A minibinder for a DjlA N-terminal domain protein

A phenylalanine near the amino terminus marks one end of the binding site on this target, a co-chaperone DjlA N-terminal domain-containing protein from Hyphomicrobiales. It belongs to a leucine-rich helix, and the site continues across a loop to an acidic helical surface. All structures and binding effects described here were computed, and none was measured.

Target sequence: MFQQLKTFLNNLTGHDDAPHFKDTDPRLAAAALLVHTISIDGIIAEEEKVKLQGVLKRKYQLSDEDTSELIDEANAADKEAVDLYSFTSILKRNLDEEERLDILAMIWDLVYADGVVHEFEDNLVWRIAELLGISTRDRMIMKKRAEKLSR

Starting binder sequence: SMQMKLAGAKAVIDILRVLLKQYGVDSRYHRRAVRLYREAEGGVTEESIRAIVRALLYVIQELEEKAQ

A model of the two together, with the target as the first chain:
Amino acid sequence: MFQQLKTFLNNLTGHDDAPHFKDTDPRLAAAALLVHTISIDGIIAEEEKVKLQGVLKRKYQLSDEDTSELIDEANAADKEAVDLYSFTSILKRNLDEEERLDILAMIWDLVYADGVVHEFEDNLVWRIAELLGISTRDRMIMKKRAEKLSR
Amino acid sequence: SMQMKLAGAKAVIDILRVLLKQYGVDSRYHRRAVRLYREAEGGVTEESIRAIVRALLYVIQELEEKAQ
């Protein structure tokens, strides 16, 4: 019986580790895109992790523990992914246009955190915006806003 | 007793592999649990056990949804 397996697993940790973020959760998909954007060769620098934690905690109003769990699950999901389409498709299916713009805004906030955007980062964020179905006009507006705030 | 906890997690991995085949479910969470288990064989920690257990709980949730 499935309940017996769940009880056994929870006893192994001494803690109720019920999953908080399903594979189809738009919060997990968004976090995976952010991880992908700031990851270098599959590695996220500690300073980048701190920025990511702040953005996600603020956006989703999570505890520090839940934010850490979300990032761990997002990092695993990003390493398992073949491409970004799986994440962007979840976001398009579950989020309206305004909510998808919010995702892009979070990505820009991370990319512009140090005030410098490299060409490959700009190209990647543009690609993500395209896959999210965000208009060229809205992409330009969001980029200009992020550049102004980075000052 | 971290090794005993890891062995317990492995037993559940094996049980769920059989159940996944029986229900015709292709689970990325099961593949994740297997990968995490292999990584933990090099040095088990409480964090690694929790990560494996979390992945396996997702597998059980998938099977419960299929079985309803």
């Amino acid at each position: 019986m499935f309940q017996q397996l769940k009880t056994f697993l929870n006893n192994l940790t001494g803690h109720d580790d019920a999953p908080h973020f399903k594979d189809t959760d738009p919060r997990l998909a968004a976090a995976a895109l952010l991880v992908h954007t700031i990851s270098i060769d599959g590695i996220i620098a500690e300073e980048e992790k701190v920025k990511l934690q702040g953005v996600l905690k603020r956006k989703y109003q999570l505890s520090d523990e839940d934010t850490s769990e979300l990032i761990d699950e997002a990092n695993a999901a990003d390493k398992e992914a073949v491409d970004l389409y799986s994440f962007t498709s979840i976001l398009k299916r579950n989020l309206d246009e305004e909510e998808r713009l919010d995702i892009l805004a979070m990505i820009w906030d991370l990319v512009y955190a140090d005030g410098v955007v490299h060409e490959f980062e700009d190209n990647l964020v543009w690609r993500i915006a395209e896959l999210l179905g965000i208009s060229t006009r809205d992409r330009m507006i969001m980029k200009k806003r992020a550049e102004k705030l980075s000052r | 007793s971290m090794q005993m906890k890891l062995a317990g997690a492995k037993a559940v991995i094996d049980i769920l592999r059989v159940l996944l085949k029986q229900y015709g479910v292709d689970s990325r969470y099961h593949r994740r649990a297997v990968r995490l288990y292999r990584e933990a064989e090099g040095g088990v920690t409480e964090e690694s056990i929790r990560a494996i257990v979390r992945a396996l709980l997702y597998v059980i949730q998938e099977l419960e949804e299929k079985a309803q």

The binder had 68 residues in three helices. Helix 1 lay against the target's hydrophobic helix, helix 2 presented arginines to target D23, E73 and E80, and helix 3 spanned all parts of the site. Each mutant of the binder was made from the best design so far and compared with it.

1. E46D left the ranking about the same, and the starting design was kept. Neither glutamate nor the shorter aspartate made a lasting target contact from this helix 3 position. A new hydrogen bond between binder Y58 and the backbone of target H20 brought no evident benefit.

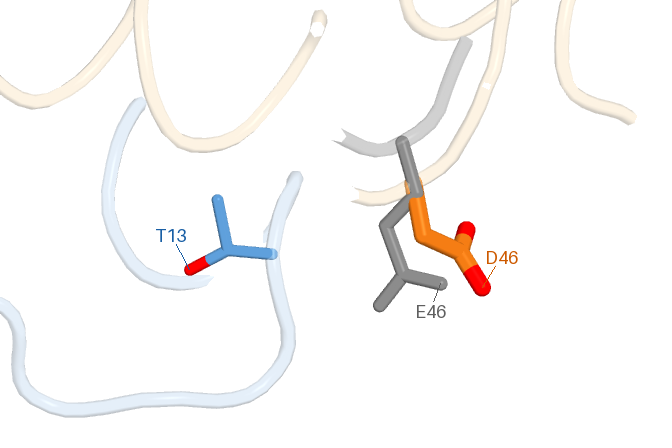
E46D is shown near target T13, with the old side chain in gray, the new one in orange and the target residue in blue. Each close-up shows one of several predicted models, with close polar atoms joined by dashes; some don't hold up in repeat predictions, and the text doesn't count them.

2. Y58R ranked better and became the best design so far. On helix 3, the tyrosine had rested against target P19, F21 and E73. Arginine kept the P19 contact and a hydrogen bond to the F21 backbone, while forming a salt bridge with E73. Pairing that carboxylate with a positive charge probably outweighed the losses, which included the salt bridge from binder E65 to target K22.

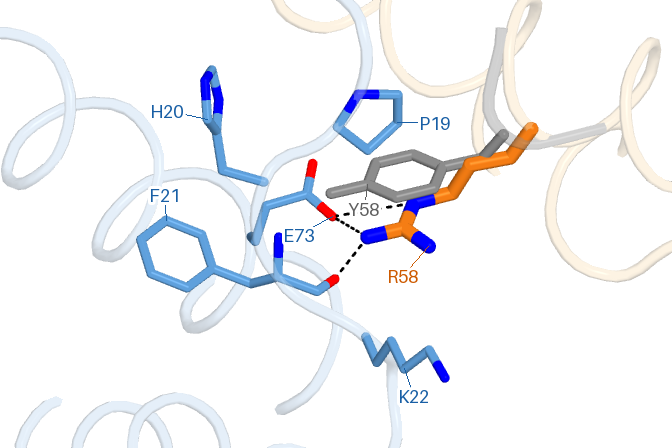
Y58R is shown with target P19, H20, F21, K22 and E73.

3. I15L was predicted to be tolerated, without a gain, and was not retained. Both isomers touched target L5 from helix 1, suggesting that this hydrophobic contact was insensitive to where the side chain branched.

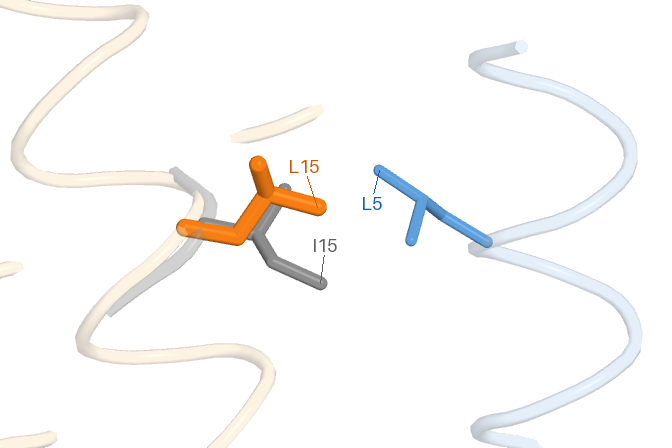
I15L is shown beside target L5.

4. G8A+R38E+R58Y came out behind in the prediction. Alanine brought helix 1 into fuller contact with target F8 and L12, while position 38 on helix 2 remained out of contact. The restored tyrosine gave up the salt bridge to target E73. That reversal was the likeliest cause, although the mutations were not separated.

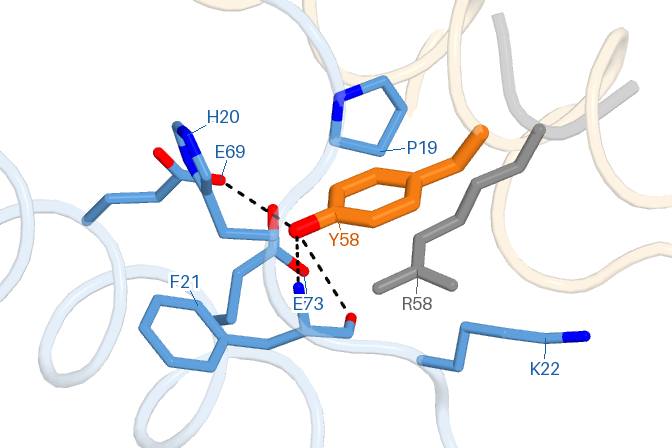
R58Y is shown with target P19, F21, E69 and E73.

5. I49V made no appreciable difference to the ranking and was set aside. This helix 3 residue only grazed target T13 in either form, so removing a methylene group changed little at the interface.

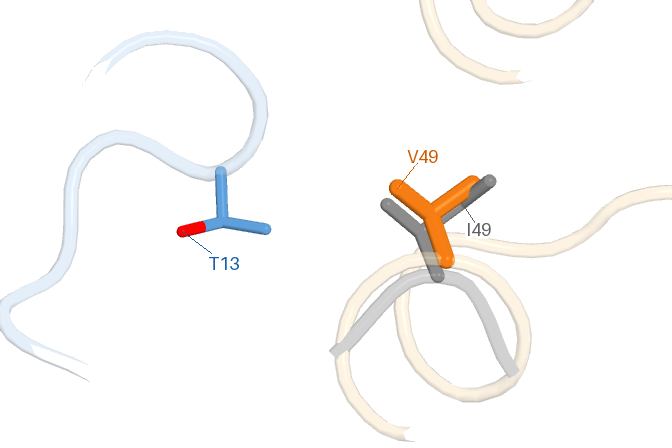
I49V is shown next to target T13.

6. The predicted effect of E47F was negative. The helix 3 glutamate had been close to the like charge of target D72, and phenylalanine removed that apparent repulsion but found no stable partner. Elsewhere, binder R32 lost its salt bridge to target E73, and binder R35 its bridge to target E80. A hydrophobic ring may have been poorly suited to these polar surroundings.

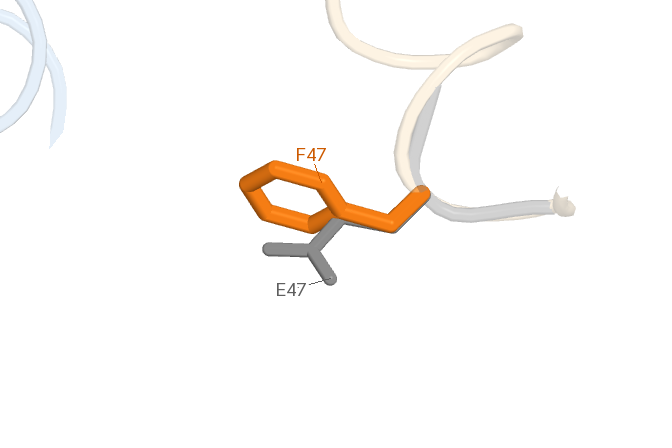
E47F is shown with the old binder laid onto the new pose and no target residue near enough to draw.

7. E46K+R50I+L57A, all on helix 3, ranked worse. The lysine reached target D17, but isoleucine could not maintain the salt bridges from binder R50 to target D17 and E65. Alanine barely reached target L9, where leucine had covered target K6, L9 and D17. The binder shifted, and helix 2 lost polar contacts too. Both the lost charge pairing and the reduced packing could have contributed.

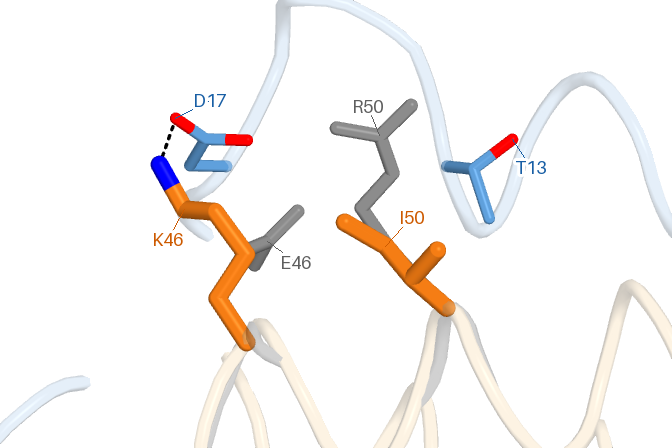
R50I and E46K are shown with target T13 and D17, the old binder laid onto the new pose.

8. E47I was predicted to be damaging. Like phenylalanine, isoleucine made no persistent target contact, and this time binder R50 lost its salt bridge with target E65. Together, the two mutants suggested that replacing the acid near target D72 with a nonpolar group cost more than it relieved, though the contacts did not fully explain why.

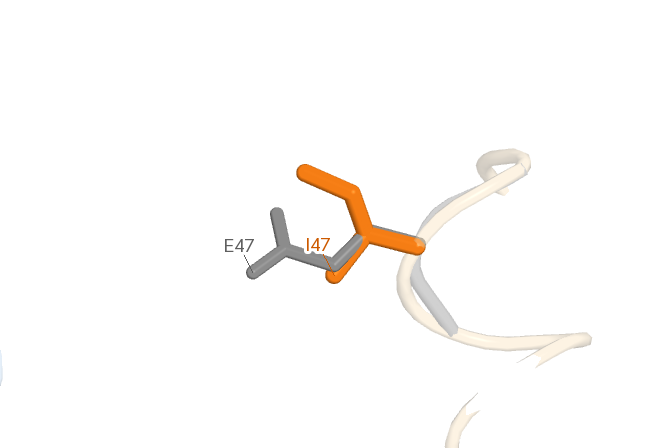
E47I is shown with the old binder overlaid on the new pose and no target residue within drawing range.

9. K5L+V53W ranked far worse. On helix 1, K5 had contacted target L12 and hydrogen-bonded to its backbone, while V53 on helix 3 had sat against target L9 and T13. Leucine cannot donate that side-chain bond, and tryptophan may have been too large for the valine's space. The mutant could not be placed reliably on the target, so both explanations remained conjectures.

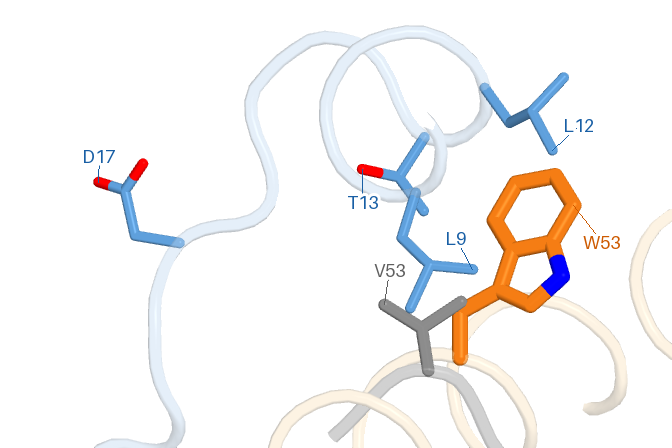
V53W is shown with target L9, L12, T13 and D17.

10. For H30F+E47K+R58Y, the predicted effect was negative. Position 30 on helix 2 made no lasting target contact before or after. Lysine at 47 turned the like-charge approach to target D72 into a salt bridge, but tyrosine at 58 again surrendered the bridge to target E73. Any benefit from the lysine may have been hidden by its companions.

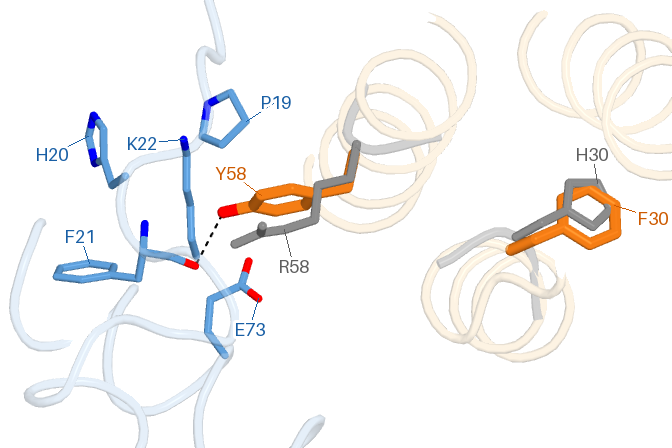
R58Y and H30F are shown with target P19, F21, K22 and E73.

11. R35Y+L57I+L63A came out behind in the prediction. Tyrosine on helix 2 lost the salt bridge to target E80 and formed nothing in its place. On helix 3, the β-branched isoleucine kept contact with target D17 but not K6 or L9, while alanine at 63 still touched target F2. The contacts pointed toward positions 35 and 57, without isolating either.

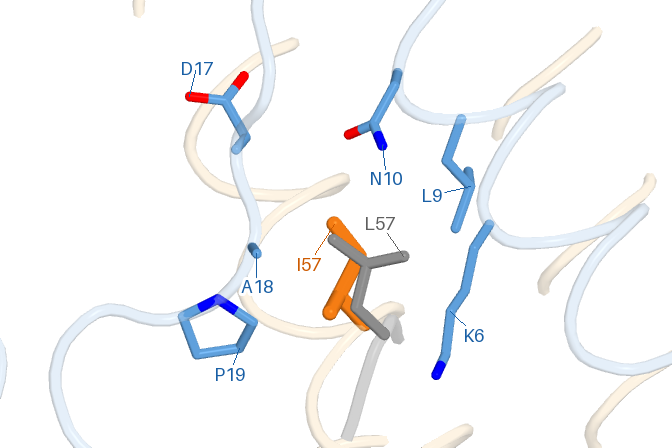
L57I is shown with target K6, L9, N10, D17, A18 and P19.

12. L16M+E64W was neutral in the prediction and was not carried forward. Methionine on helix 1 reached target L5 more fully than leucine had. Tryptophan on helix 3 stayed against target F2 but forfeited the salt bridge to target K6. A gain and a loss may have cancelled, or both may have been small.

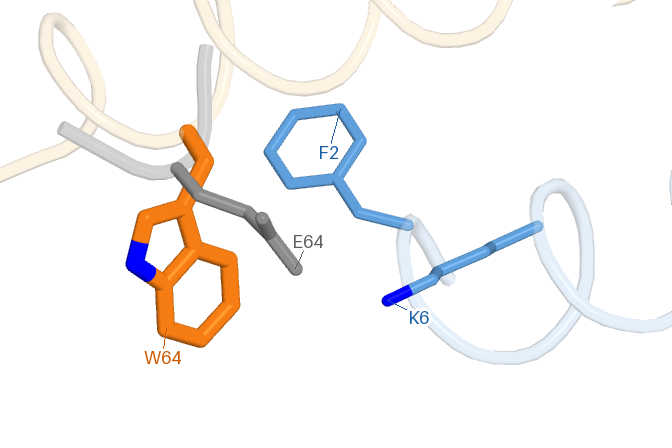
E64W is shown with target F2 and K6.

13. E47K+L57Y+I60W was predicted to be advantageous and became the best design so far. Lysine paired with target D72, now with binder R58 still present. Tyrosine retained the leucine's contacts, extended to target A18 and P19, and hydrogen-bonded to target N10. Tryptophan lay against target F2 and K6 and donated a hydrogen bond to the F2 backbone, although it left target L5. Both aromatics offer a broad surface with a polar group, which plausibly suited this partly polar region, but the gain belonged to the set.

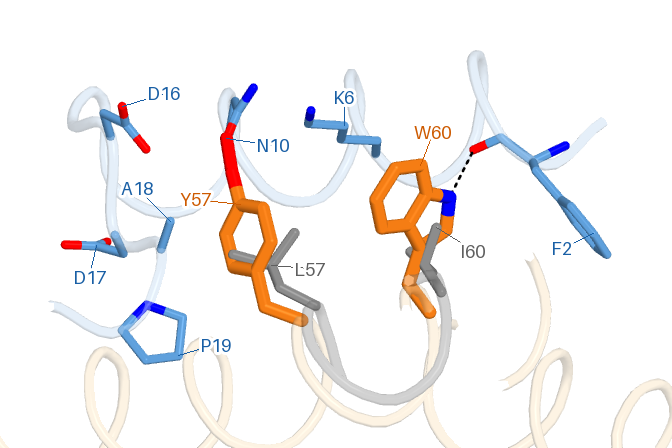
L57Y and I60W are shown with target F2, K6, N10, D17, A18 and P19.

14. A9L+L56F came out ahead in the prediction, and both mutations were kept. The new leucine on helix 1 only brushed target L9 and L12, and phenylalanine on helix 3 took over the existing contact with target L9. Elsewhere, binder R54 gained contact with target E73, while binder Y23 lost contact with target F2. The larger side chains may have filled space more snugly, but the contacts gave no clear explanation.

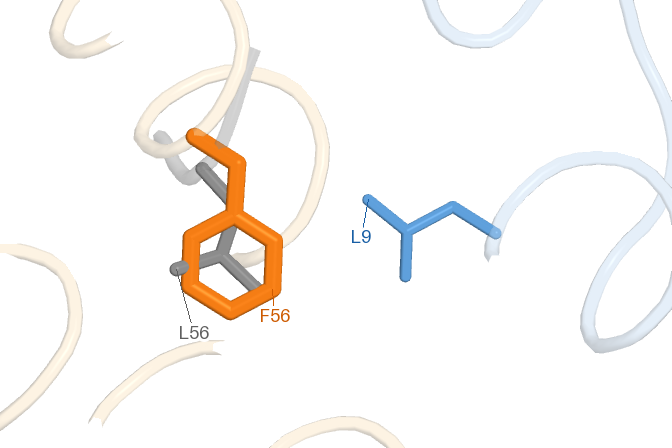
L56F is shown against target L9.

15. R28A+E39K+R58K had a strongly negative predicted effect and gave no dependable model of the complex. On helix 2, R28 and E39 had only skimmed target D23 and K79, respectively. Binder R58, by contrast, had linked the backbone of target F21 to target E73. Lysine preserves the charge but lacks the branched guanidinium group, and perhaps could not serve both partners. The helix 2 mutations may also have mattered.

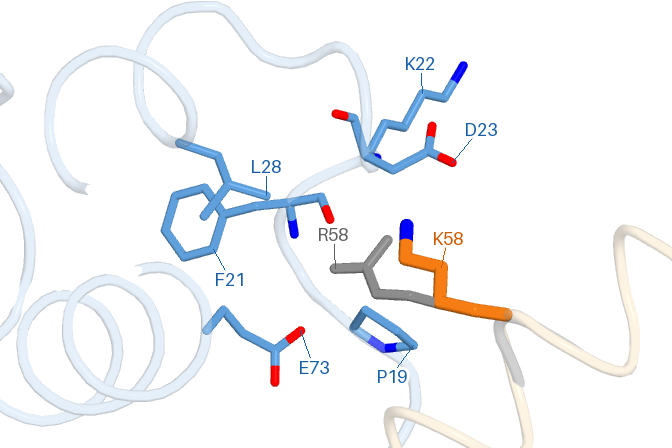
R58K is shown with target P19, F21, D23 and E73, the mutant laid onto the earlier design's pose.

16. K47N+R58V fell far behind in the prediction, and its position on the target was uncertain. The mutations removed the positive charges that had paired with target D72 and E73, and valine could not replace the arginine's hydrogen bond to the target loop. Helix 3 probably lost much of its attraction to the acidic surface.

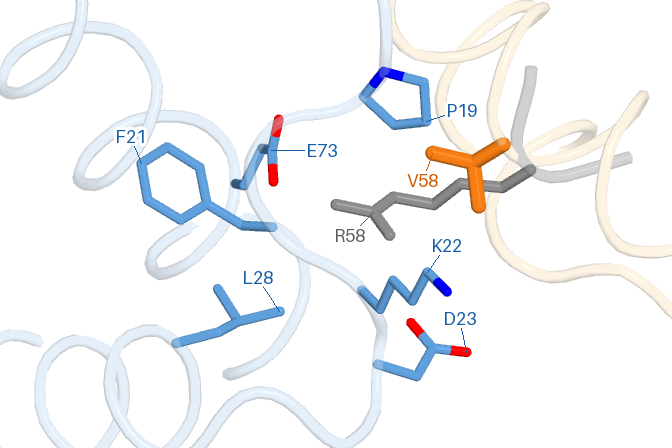
R58V is shown with target P19, F21, D23, L28 and E73.

17. L9A+R58Y+W60I, which restored three starting residues, ranked worse. Tyrosine held the hydrogen bond to the backbone of target F21 but lost target E73 and D23. Isoleucine still met target F2, L5 and K6, but not target L9, which the tryptophan had by now reached. Alanine also lost a glancing contact with target L9. The result agreed with the earlier preference for arginine at 58, although reduced packing may have shared responsibility.

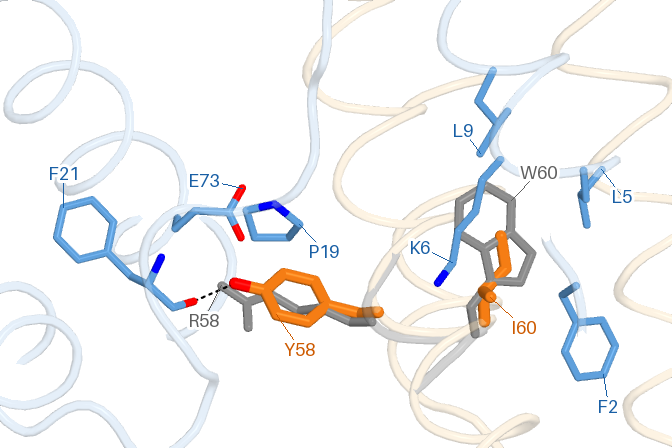
R58Y and W60I are shown with target F2, L5, K6, L9, P19, F21 and E73.

The best design overall was mutant 14, which carried A9L+E47K+L56F+L57Y+Y58R+I60W. It ranked far better than the starting design, and its interface was predicted with confidence.

Final binder sequence: SMQMKLAGLKAVIDILRVLLKQYGVDSRYHRRAVRLYREAEGGVTEKSIRAIVRAFYRVWQELEEKAQ

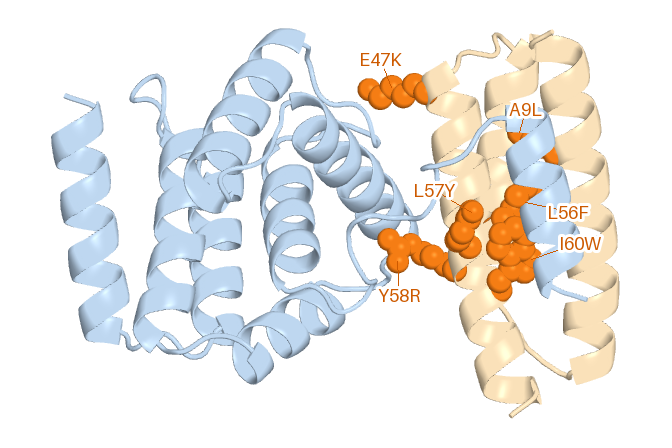
The final complex is shown with the target in pale blue, the binder in pale orange and the side chains that differ from the start as orange spheres.

Against the acidic parts of this target, the predictions favored positive charge. The clearest case was arginine at binder position 58, which joined the target's F21 backbone to E73 and was the only improvement isolated by a single mutation. Around it, binder K47 paired with target D72, R50 with target D17 and E65, R54 with target E73, and R32 and R35 with target E80.

Against the target's hydrophobic helix and adjoining loop, the predictions favored aromatic side chains, although these were tested only in combinations. Binder F56 met target L9, Y57 reached target N10 and the loop, and W60 covered target F2, L5, K6 and L9. The aliphatic V12 and I15 of the binder supported them from helix 1.

Conservative changes at binder positions 15, 46 and 49 offered no predicted gain. The predictions argued against hydrophobic residues at 47 and against replacing R58, even in a mutant that kept its charge. With less certainty, they also disfavored removing the arginines at 35 and 50, placing alanine or isoleucine at 57, and combining a bulky residue at 53 with the loss of K5.